A binder to this site had to solve a mixed chemical problem: covering hydrocarbon side chains on helices and strands while accommodating the charged and polar groups scattered among them. The target was a RelE/ParE family toxin from a type II toxin-antitoxin system of Mobiluncus mulieris, and the binder was an antibody Fv. All structures and binding changes described here were computed by a model, not measured.

Target sequence: MSWEIIFSDEVAAWYQGLDLKTMNKADAVLSLLAEKGNQLRMPHSKALGSGLYELRFDANRVSHRITYVFEPVAKVITLTAFRKQRQNERQEIERARRVQERYLRAREEGKRDD

Starting design: VH: EVQLVESGGGLVQPGGSLRLSCAASGFTFSTYFIHWVRQAPGKGLEWVARIHFEEGLFRYADSVKGRFTISADTSKNTAYLQMNSLRAEDTAVYYCAKSSWSESGLAFDVWGQGTLVTVSS VL: DIQMTQSPSSLSASVGDRVTITCRASQDLLDIGINLLAWYQQKPGKAPKLLIYWVDRLHSGVPSRFSGSGSGTDFTLTISSLQPEDFATYYCQQLLDAPYTFGQGTKVEIK

Predicted complex (target, then binder):
Amino acid sequence: MSWEIIFSDEVAAWYQGLDLKTMNKADAVLSLLAEKGNQLRMPHSKALGSGLYELRFDANRVSHRITYVFEPVAKVITLTAFRKQRQNERQEIERARRVQERYLRAREEGKRDD
Amino acid sequence: EVQLVESGGGLVQPGGSLRLSCAASGFTFSTYFIHWVRQAPGKGLEWVARIHFEEGLFRYADSVKGRFTISADTSKNTAYLQMNSLRAEDTAVYYCAKSSWSESGLAFDVWGQGTLVTVSS
Amino acid sequence: DIQMTQSPSSLSASVGDRVTITCRASQDLLDIGINLLAWYQQKPGKAPKLLIYWVDRLHSGVPSRFSGSGSGTDFTLTISSLQPEDFATYYCQQLLDAPYTFGQGTKVEIK
């Protein structure tokens, strides 16, 4: 089964700003996520609890993280992107949870799609 | 069924310009890439450029950078390759091809039939 | 740029023969546990067709007589029993790093 990857505005902007080498690595890990979906495990994916997940890859000695959730009919919804630095991971995960909550609320209120 | 159809090829003098079109049909998948790949007569395949169809993100081979511009019109489901300052070595059949994260592991799984560009005095 | 070198450049074979084509990359194509290598078939006057991606994953509709193997820098396309429609030129392609370079091609001809 192949999973559809949907970029949030934040993840799209992050992707557009990548250098070529980092983009190639991102593309590879996104393709792996699309193939494996909810079967993807460490070191490439980490479950953060409450349906929030973190895609992981390294490029040019930088650790990148993309947070995401799953949606029905084989969809991956990306939420945030960040570089892992000393002591910033907890703050970035909490931010991703807030983005997740806004996403879930908007989905429930958007019964009539625009 | 997904199809890609190229158009816009022809004969042009060195230094001239052409715009190629790649019309997609049977598919509106928002997360795919369109590539241009060229093949000089009797030669192998050379990747030229790509664009992410919905996001408009693009990359070029060094041999065409600054001379070629890839773009897309999502309302027409069509990608374009604007070729300026054409040289004899740009003579080739130009193919468009599709790839995505979600299908066939980024490999080019759908190709058009190609359009011939001849750059000659 | 990653160079892709195919061997042989051409070969002659008969229907029913087992055919092997090799492809060597100038650097390791392994990333995140996968080798980013594809194989294509091209007939004269036609566009290439995808056969195999990620070394050994058969594209939809491709006959099971086609198979791929290898890892790192060395890869092989195998046709277990050559059919009349298999006489074509075959290309490998790396998808690790742009520009997404192809091998020079291997022409498979009727003996």

Antibody residues carry the prefix H: (heavy chain) or L: (light chain) and are numbered sequentially along each chain; target residues have no prefix. Each step was compared with the parent sequence, the best design up to that point.

## Step 1: H:S102 and L:L96

H:S102→V in CDR-H3, with L:L96→I in CDR-L3, gave a predicted loss. The serine had hydrogen-bonded to S2 and the backbone of W3, whereas the leucine only grazed N24. Valine lacks a hydroxyl, which may have mattered, but no reliable complex was obtained and neither replacement could be singled out.

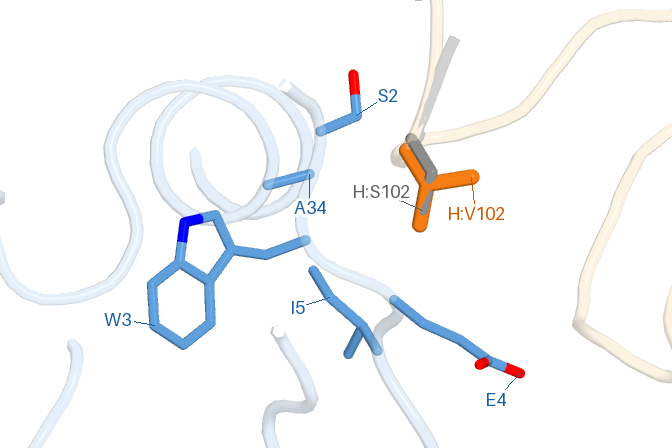
H:S102→V near S2, W3, E4, I5 and A34, with the old side chain gray, the new one orange and target residues blue. The close-ups each come from a single predicted structure, whose polar contacts are dashed; the text counts only contacts that most of the models share.

## Step 2: H:T31 and L:Y100

H:T31→L in CDR-H1 and L:Y100→H in CDR-L3 were together predicted to be harmless. Leucine packed against F7, where threonine had only brushed I5, and H:S102 gained a hydrogen bond to the I5 backbone. Histidine, however, lost the tyrosine's hydrogen bond to N24. The effects may have cancelled, and the parent sequence was kept.

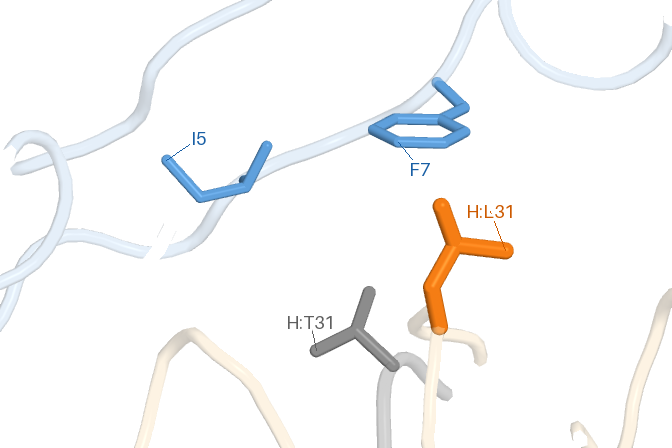
H:T31→L beside I5 and F7.

## Step 3: L:R57

L:R57→H in CDR-L2 left predicted binding essentially unchanged and was not adopted. Arginine had formed a salt bridge with E35, which histidine scarcely reached. That ion pair evidently contributed little, perhaps because water competes well for charges at a protein surface.

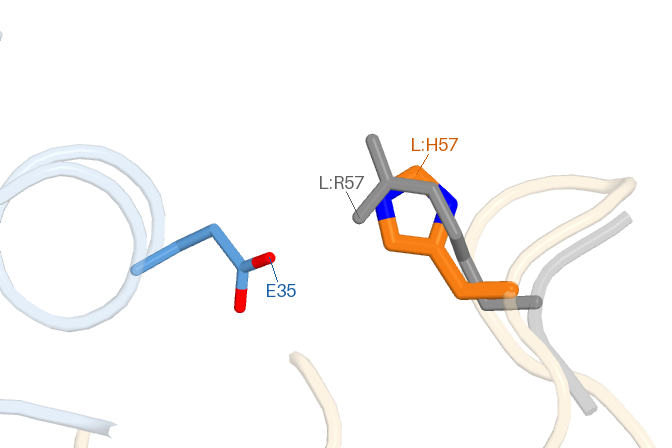
L:R57→H beside E35.

## Step 4: H:F29 and H:L106

The combination of H:F29→L in CDR-H1 and H:L106→P in CDR-H3 scored below the parent sequence. H:F29 had made only glancing contact with E4, while H:L106 had rested against D27 and S31 on a target helix. Proline could have removed that packing and distorted the loop, although the modelled complex was too uncertain to show this.

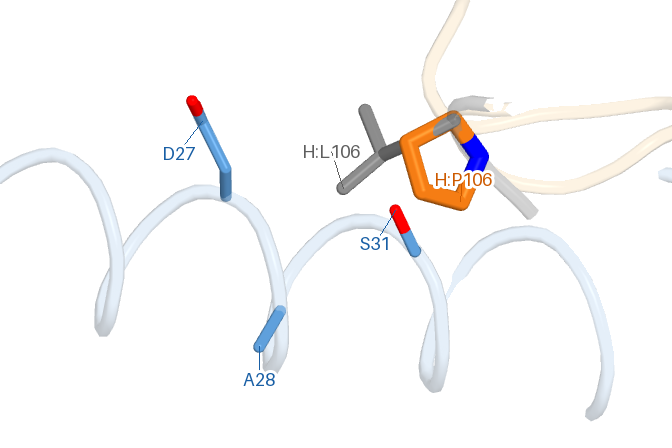
H:L106→P near D27, A28 and S31.

## Step 5: H:E55 and L:R57

H:E55→Y in CDR-H2, with L:R57→Q in CDR-L2, produced a predicted gain. Glutamate had hardly touched A12, but tyrosine lay against F7, A12 and Q16. Glutamine gave up the salt bridge to E35. Elsewhere, H:S30 gained a hydrogen bond to E4 and H:R50 lost one to Y15.

An aromatic ring suits this largely nonpolar patch better than a carboxylate, so tyrosine was the likelier contributor, though it was not tested alone. Both replacements entered the parent sequence.

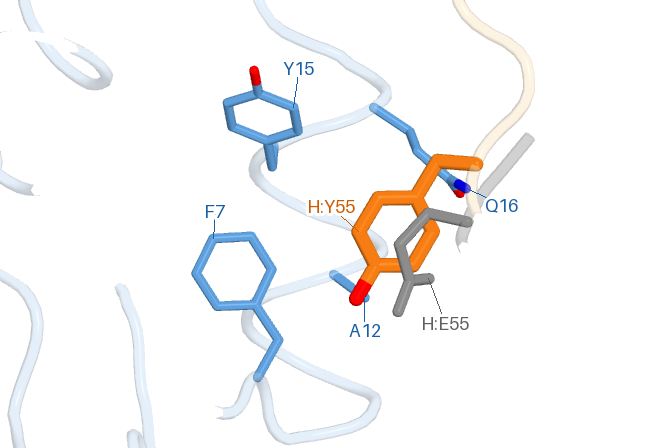
H:E55→Y among F7, A12, Y15 and Q16.

## Step 6: H:R59

With H:R59→D in CDR-H2, predicted binding was weaker. Arginine had packed against L20, which aspartate barely reached. H:Y55 gained contact with Y15, but H:F29 and H:S30 lost E4, and H:W101 lost I5. A short, charged side chain was probably a poor substitute for arginine's long hydrocarbon stem beside a leucine.

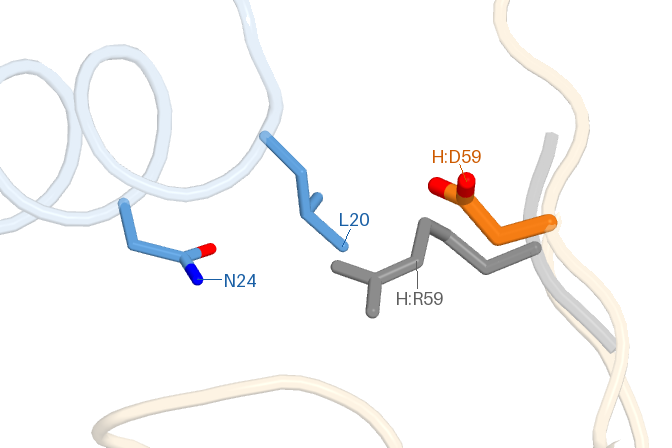
H:R59→D near L20 and N24.

## Step 7: H:F29 and H:S102

H:F29→M and H:S102→D, in CDR-H1 and CDR-H3, were jointly predicted to be harmful. Methionine lost the phenylalanine's packing on E4. Aspartate kept the main-chain hydrogen bond to S2 but lost the serine's bonds to the backbones of W3 and I5, settling against E4 instead. Replacing a hydrogen-bond donor with a negative charge beside a glutamate offered a plausible, though unisolated, explanation.

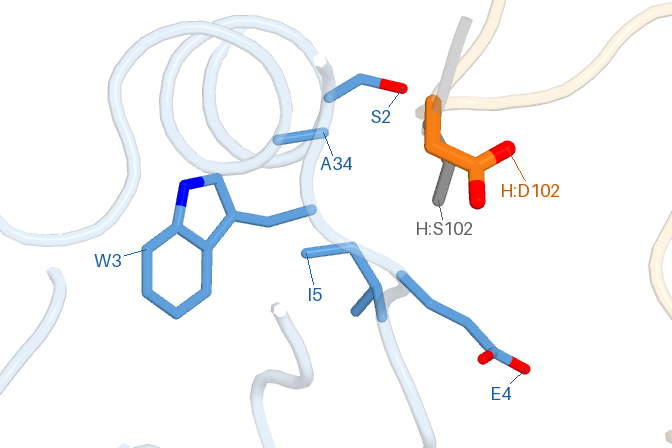
H:S102→D near S2, W3, E4, I5 and A34.

## Step 8: H:Y55 and L:L96

The reversion H:Y55→E, combined with L:L96→N, scored below the parent sequence. Glutamate hydrogen-bonded to Q16 but surrendered the ring's packing on F7, A12 and Q16. The new asparagine made a main-chain hydrogen bond to N24, while H:S30 lost its bond to E4. Consistent with step 5, the new polar contacts apparently could not repay the lost aromatic packing.

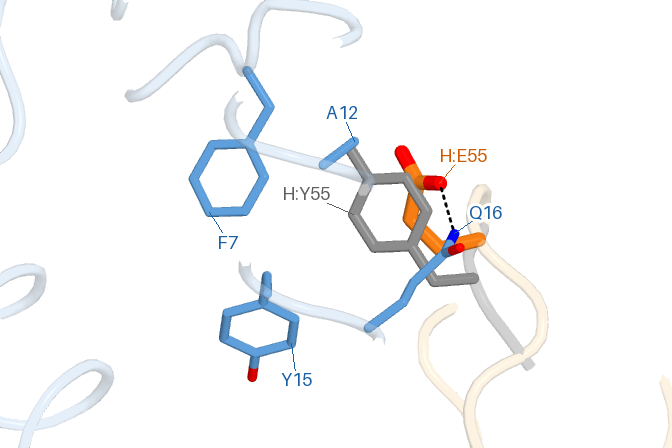
H:Y55→E among F7, A12, Y15 and Q16.

## Step 9: L:Y53 and L:Y100

A predicted loss followed L:Y53→P, in the framework beside CDR-L2, and L:Y100→F in CDR-L3. L:Y53 had both packed on and hydrogen-bonded to E35; proline did neither. At L:100, either ring merely grazed N24. The proline was therefore the stronger suspect, possibly also because it would strain a framework strand.

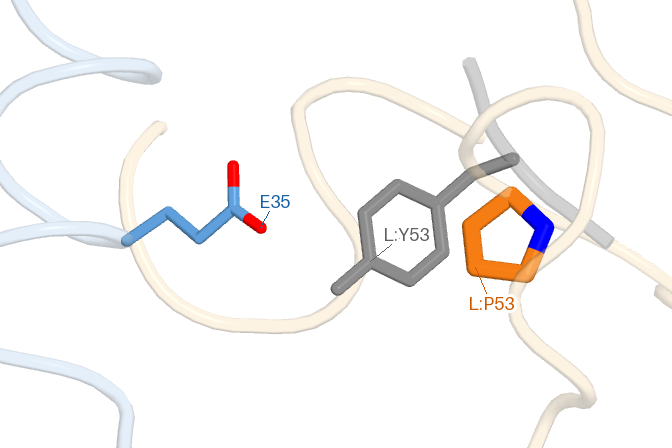
L:Y53→P beside E35.

## Step 10: H:S100 and H:G105

Predicted binding was much weaker after H:S100→R and H:G105→Y, both in CDR-H3. The small originals had only skimmed S31. Arginine now brushed E4 and tyrosine packed against S31 and E35, while H:R50 and H:Y55 gained hydrogen bonds. However, H:S102 lost its bonds to S2 and W3. The added bulk may have shifted the loop away from the target's N-terminus, at a cost the new contacts did not offset.

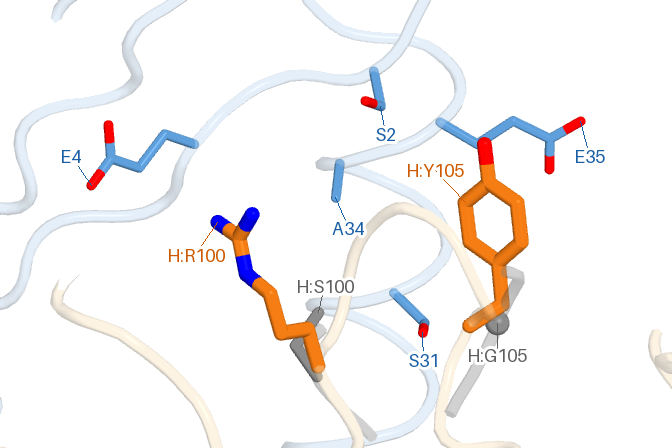
H:G105→Y and H:S100→R near S2, E4, S31, A34 and E35.

## Step 11: H:F29

On its own, H:F29→L was predicted to be harmless, and the parent sequence stayed. Packing on E4 disappeared, as did the hydrogen bond from H:S30 to E4, so both seemed dispensable. This cast more suspicion on H:L106→P in step 4, albeit in a different parent sequence, and less directly on H:S102→D in step 7.

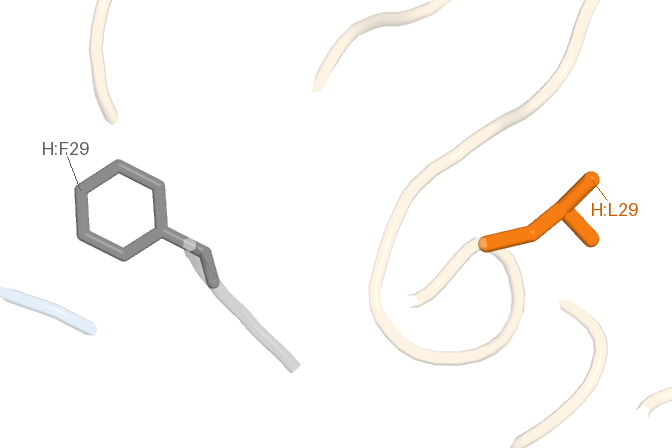
H:F29→L, with the old binder laid onto the new pose and no target residue close enough to draw.

## Step 12: H:W101 and L:I34

H:W101→S in CDR-H3 and L:I34→Y in CDR-L1 brought a large predicted loss. The tryptophan had packed against I5, F7, Y15, D27 and L30 and hydrogen-bonded to D27, while the isoleucine had touched the target's L32. No trustworthy pose emerged. Serine could hardly fill the space left by an indole, making it the probable cause, although the bulky tyrosine may have contributed.

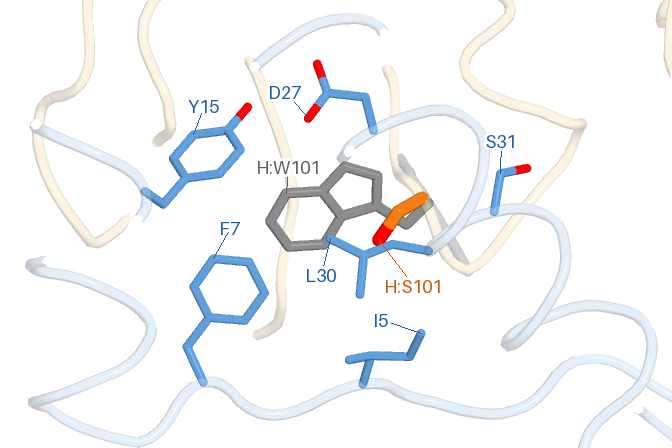
H:W101→S among I5, F7, Y15, D27, L30 and S31.

## Step 13: H:R59

H:R59→M was predicted to be helpful and joined the parent sequence. Methionine packed on L20 as arginine had, and the bond between H:S30 and E4 was lost, so the contacts alone did not explain the gain. Methionine may have offered similar reach without the cost of placing a charge against a nonpolar surface, which would also fit the result with aspartate.

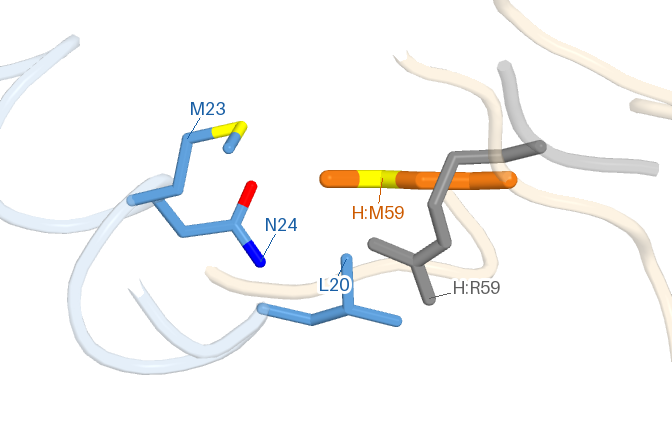
H:R59→M near L20, M23 and N24.

## Step 14: L:I32 and L:L36

The CDR-L1 pair L:I32→T and L:L36→T scored far below the parent sequence. Isoleucine had packed on A28, V29, L32 and H44; threonine retained only the V29 packing and a main-chain hydrogen bond to H44. L:T36 lost the leucine's contact with A28. Although L:I34 gained packing on A28 and L32, smaller and more polar side chains seemed ill suited to this hydrophobic helix face.

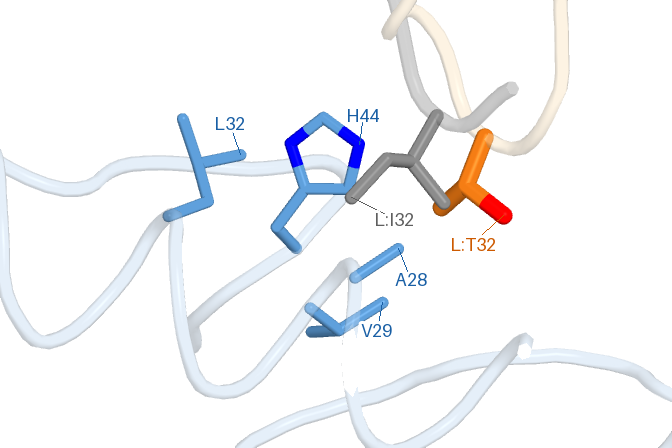
L:I32→T among A28, V29, L32 and H44.

## Step 15: H:L57 and L:I32

With H:L57→V in CDR-H2 and L:I32→V in CDR-L1, predicted binding was stronger, and both were carried forward. H:V57 kept the contacts with Y15 and Q16 and added M23. L:V32 preserved the packing on A28, V29, L32 and H44, though not the hydrogen bond to H44. Elsewhere, H:Y55 gained a main-chain bond to Q16, L:D31 shifted from K25 to A28, and L:Y53 lost its bond to E35.

Neither valine could be credited alone. Since valine and threonine are similar in size, the contrast with step 14 suggested that nonpolar character mattered more than length at L:32.

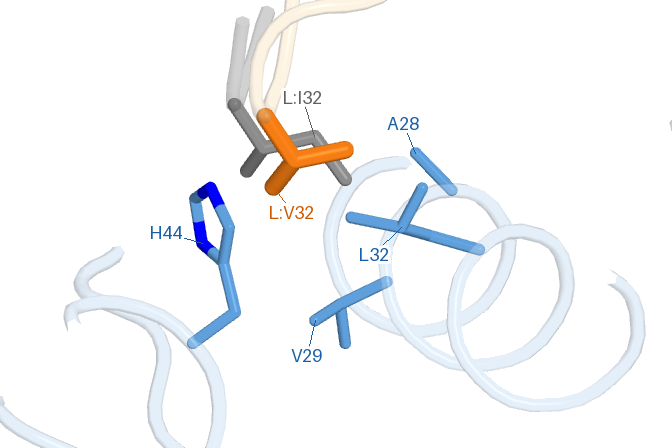
L:I32→V among A28, V29, L32 and H44.

## Step 16: H:M59

The reversion H:M59→R made no appreciable predicted difference, so methionine remained. Arginine kept the packing on L20, lost M23 and hydrogen-bonded to N24, while L:Y100 lost its contacts with N24. Additional contacts with S2, E4 and K25 appeared elsewhere. Methionine's advantage in step 13 thus seemed to depend on the surrounding sequence.

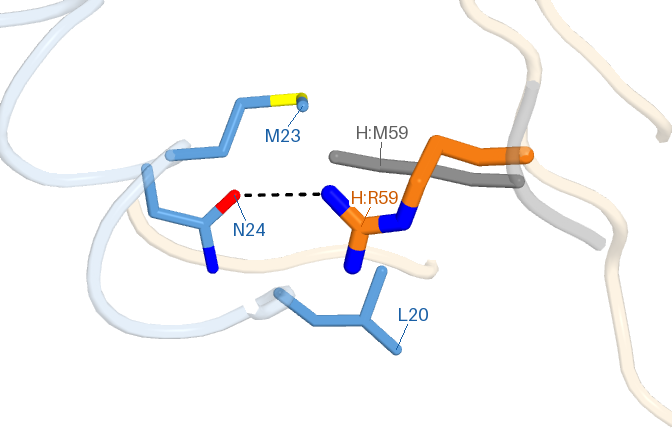
H:M59→R near L20, M23 and N24.

## The resulting design

The best design came from step 15 and carried H:E55→Y, H:L57→V, H:R59→M, L:I32→V and L:R57→Q. It scored far above the starting design, and its interface was predicted with confidence.

Final design: VH: EVQLVESGGGLVQPGGSLRLSCAASGFTFSTYFIHWVRQAPGKGLEWVARIHFEYGVFMYADSVKGRFTISADTSKNTAYLQMNSLRAEDTAVYYCAKSSWSESGLAFDVWGQGTLVTVSS VL: DIQMTQSPSSLSASVGDRVTITCRASQDLLDVGINLLAWYQQKPGKAPKLLIYWVDQLHSGVPSRFSGSGSGTDFTLTISSLQPEDFATYYCQQLLDAPYTFGQGTKVEIK

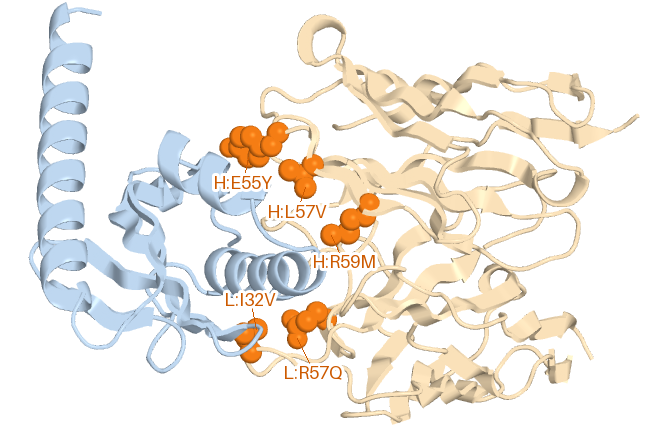
The final complex, with the target pale blue, the binder pale orange and side chains that differ from the start as orange spheres.

## What this target wanted

The predictions favored nonpolar packing around a few polar anchors, although many positions were changed only in pairs. At the center, H:W101 spanned I5, F7, Y15 and L30 and hydrogen-bonded to D27, which also formed a salt bridge with H:R50. Nearby, a small hydroxyl side chain at H:102 suited the N-terminal backbone, and leucine at H:106 covered D27 and S31.

The favored CDR-H2 had an aromatic ring at H:55 against F7 and A12, a compact aliphatic residue at H:57, and a long side chain, methionine or arginine, at H:59 to reach L20. On the light chain, valine or isoleucine at L:32 suited A28, V29 and L32, whereas the salt bridge from L:57 to E35 was expendable.

Designs fared worse in the predictions with acidic residues at H:55, H:59 or H:102, threonines at L:32 and L:36, prolines at H:106 or L:53, added bulk at H:100 and H:105, or loss of the central tryptophan.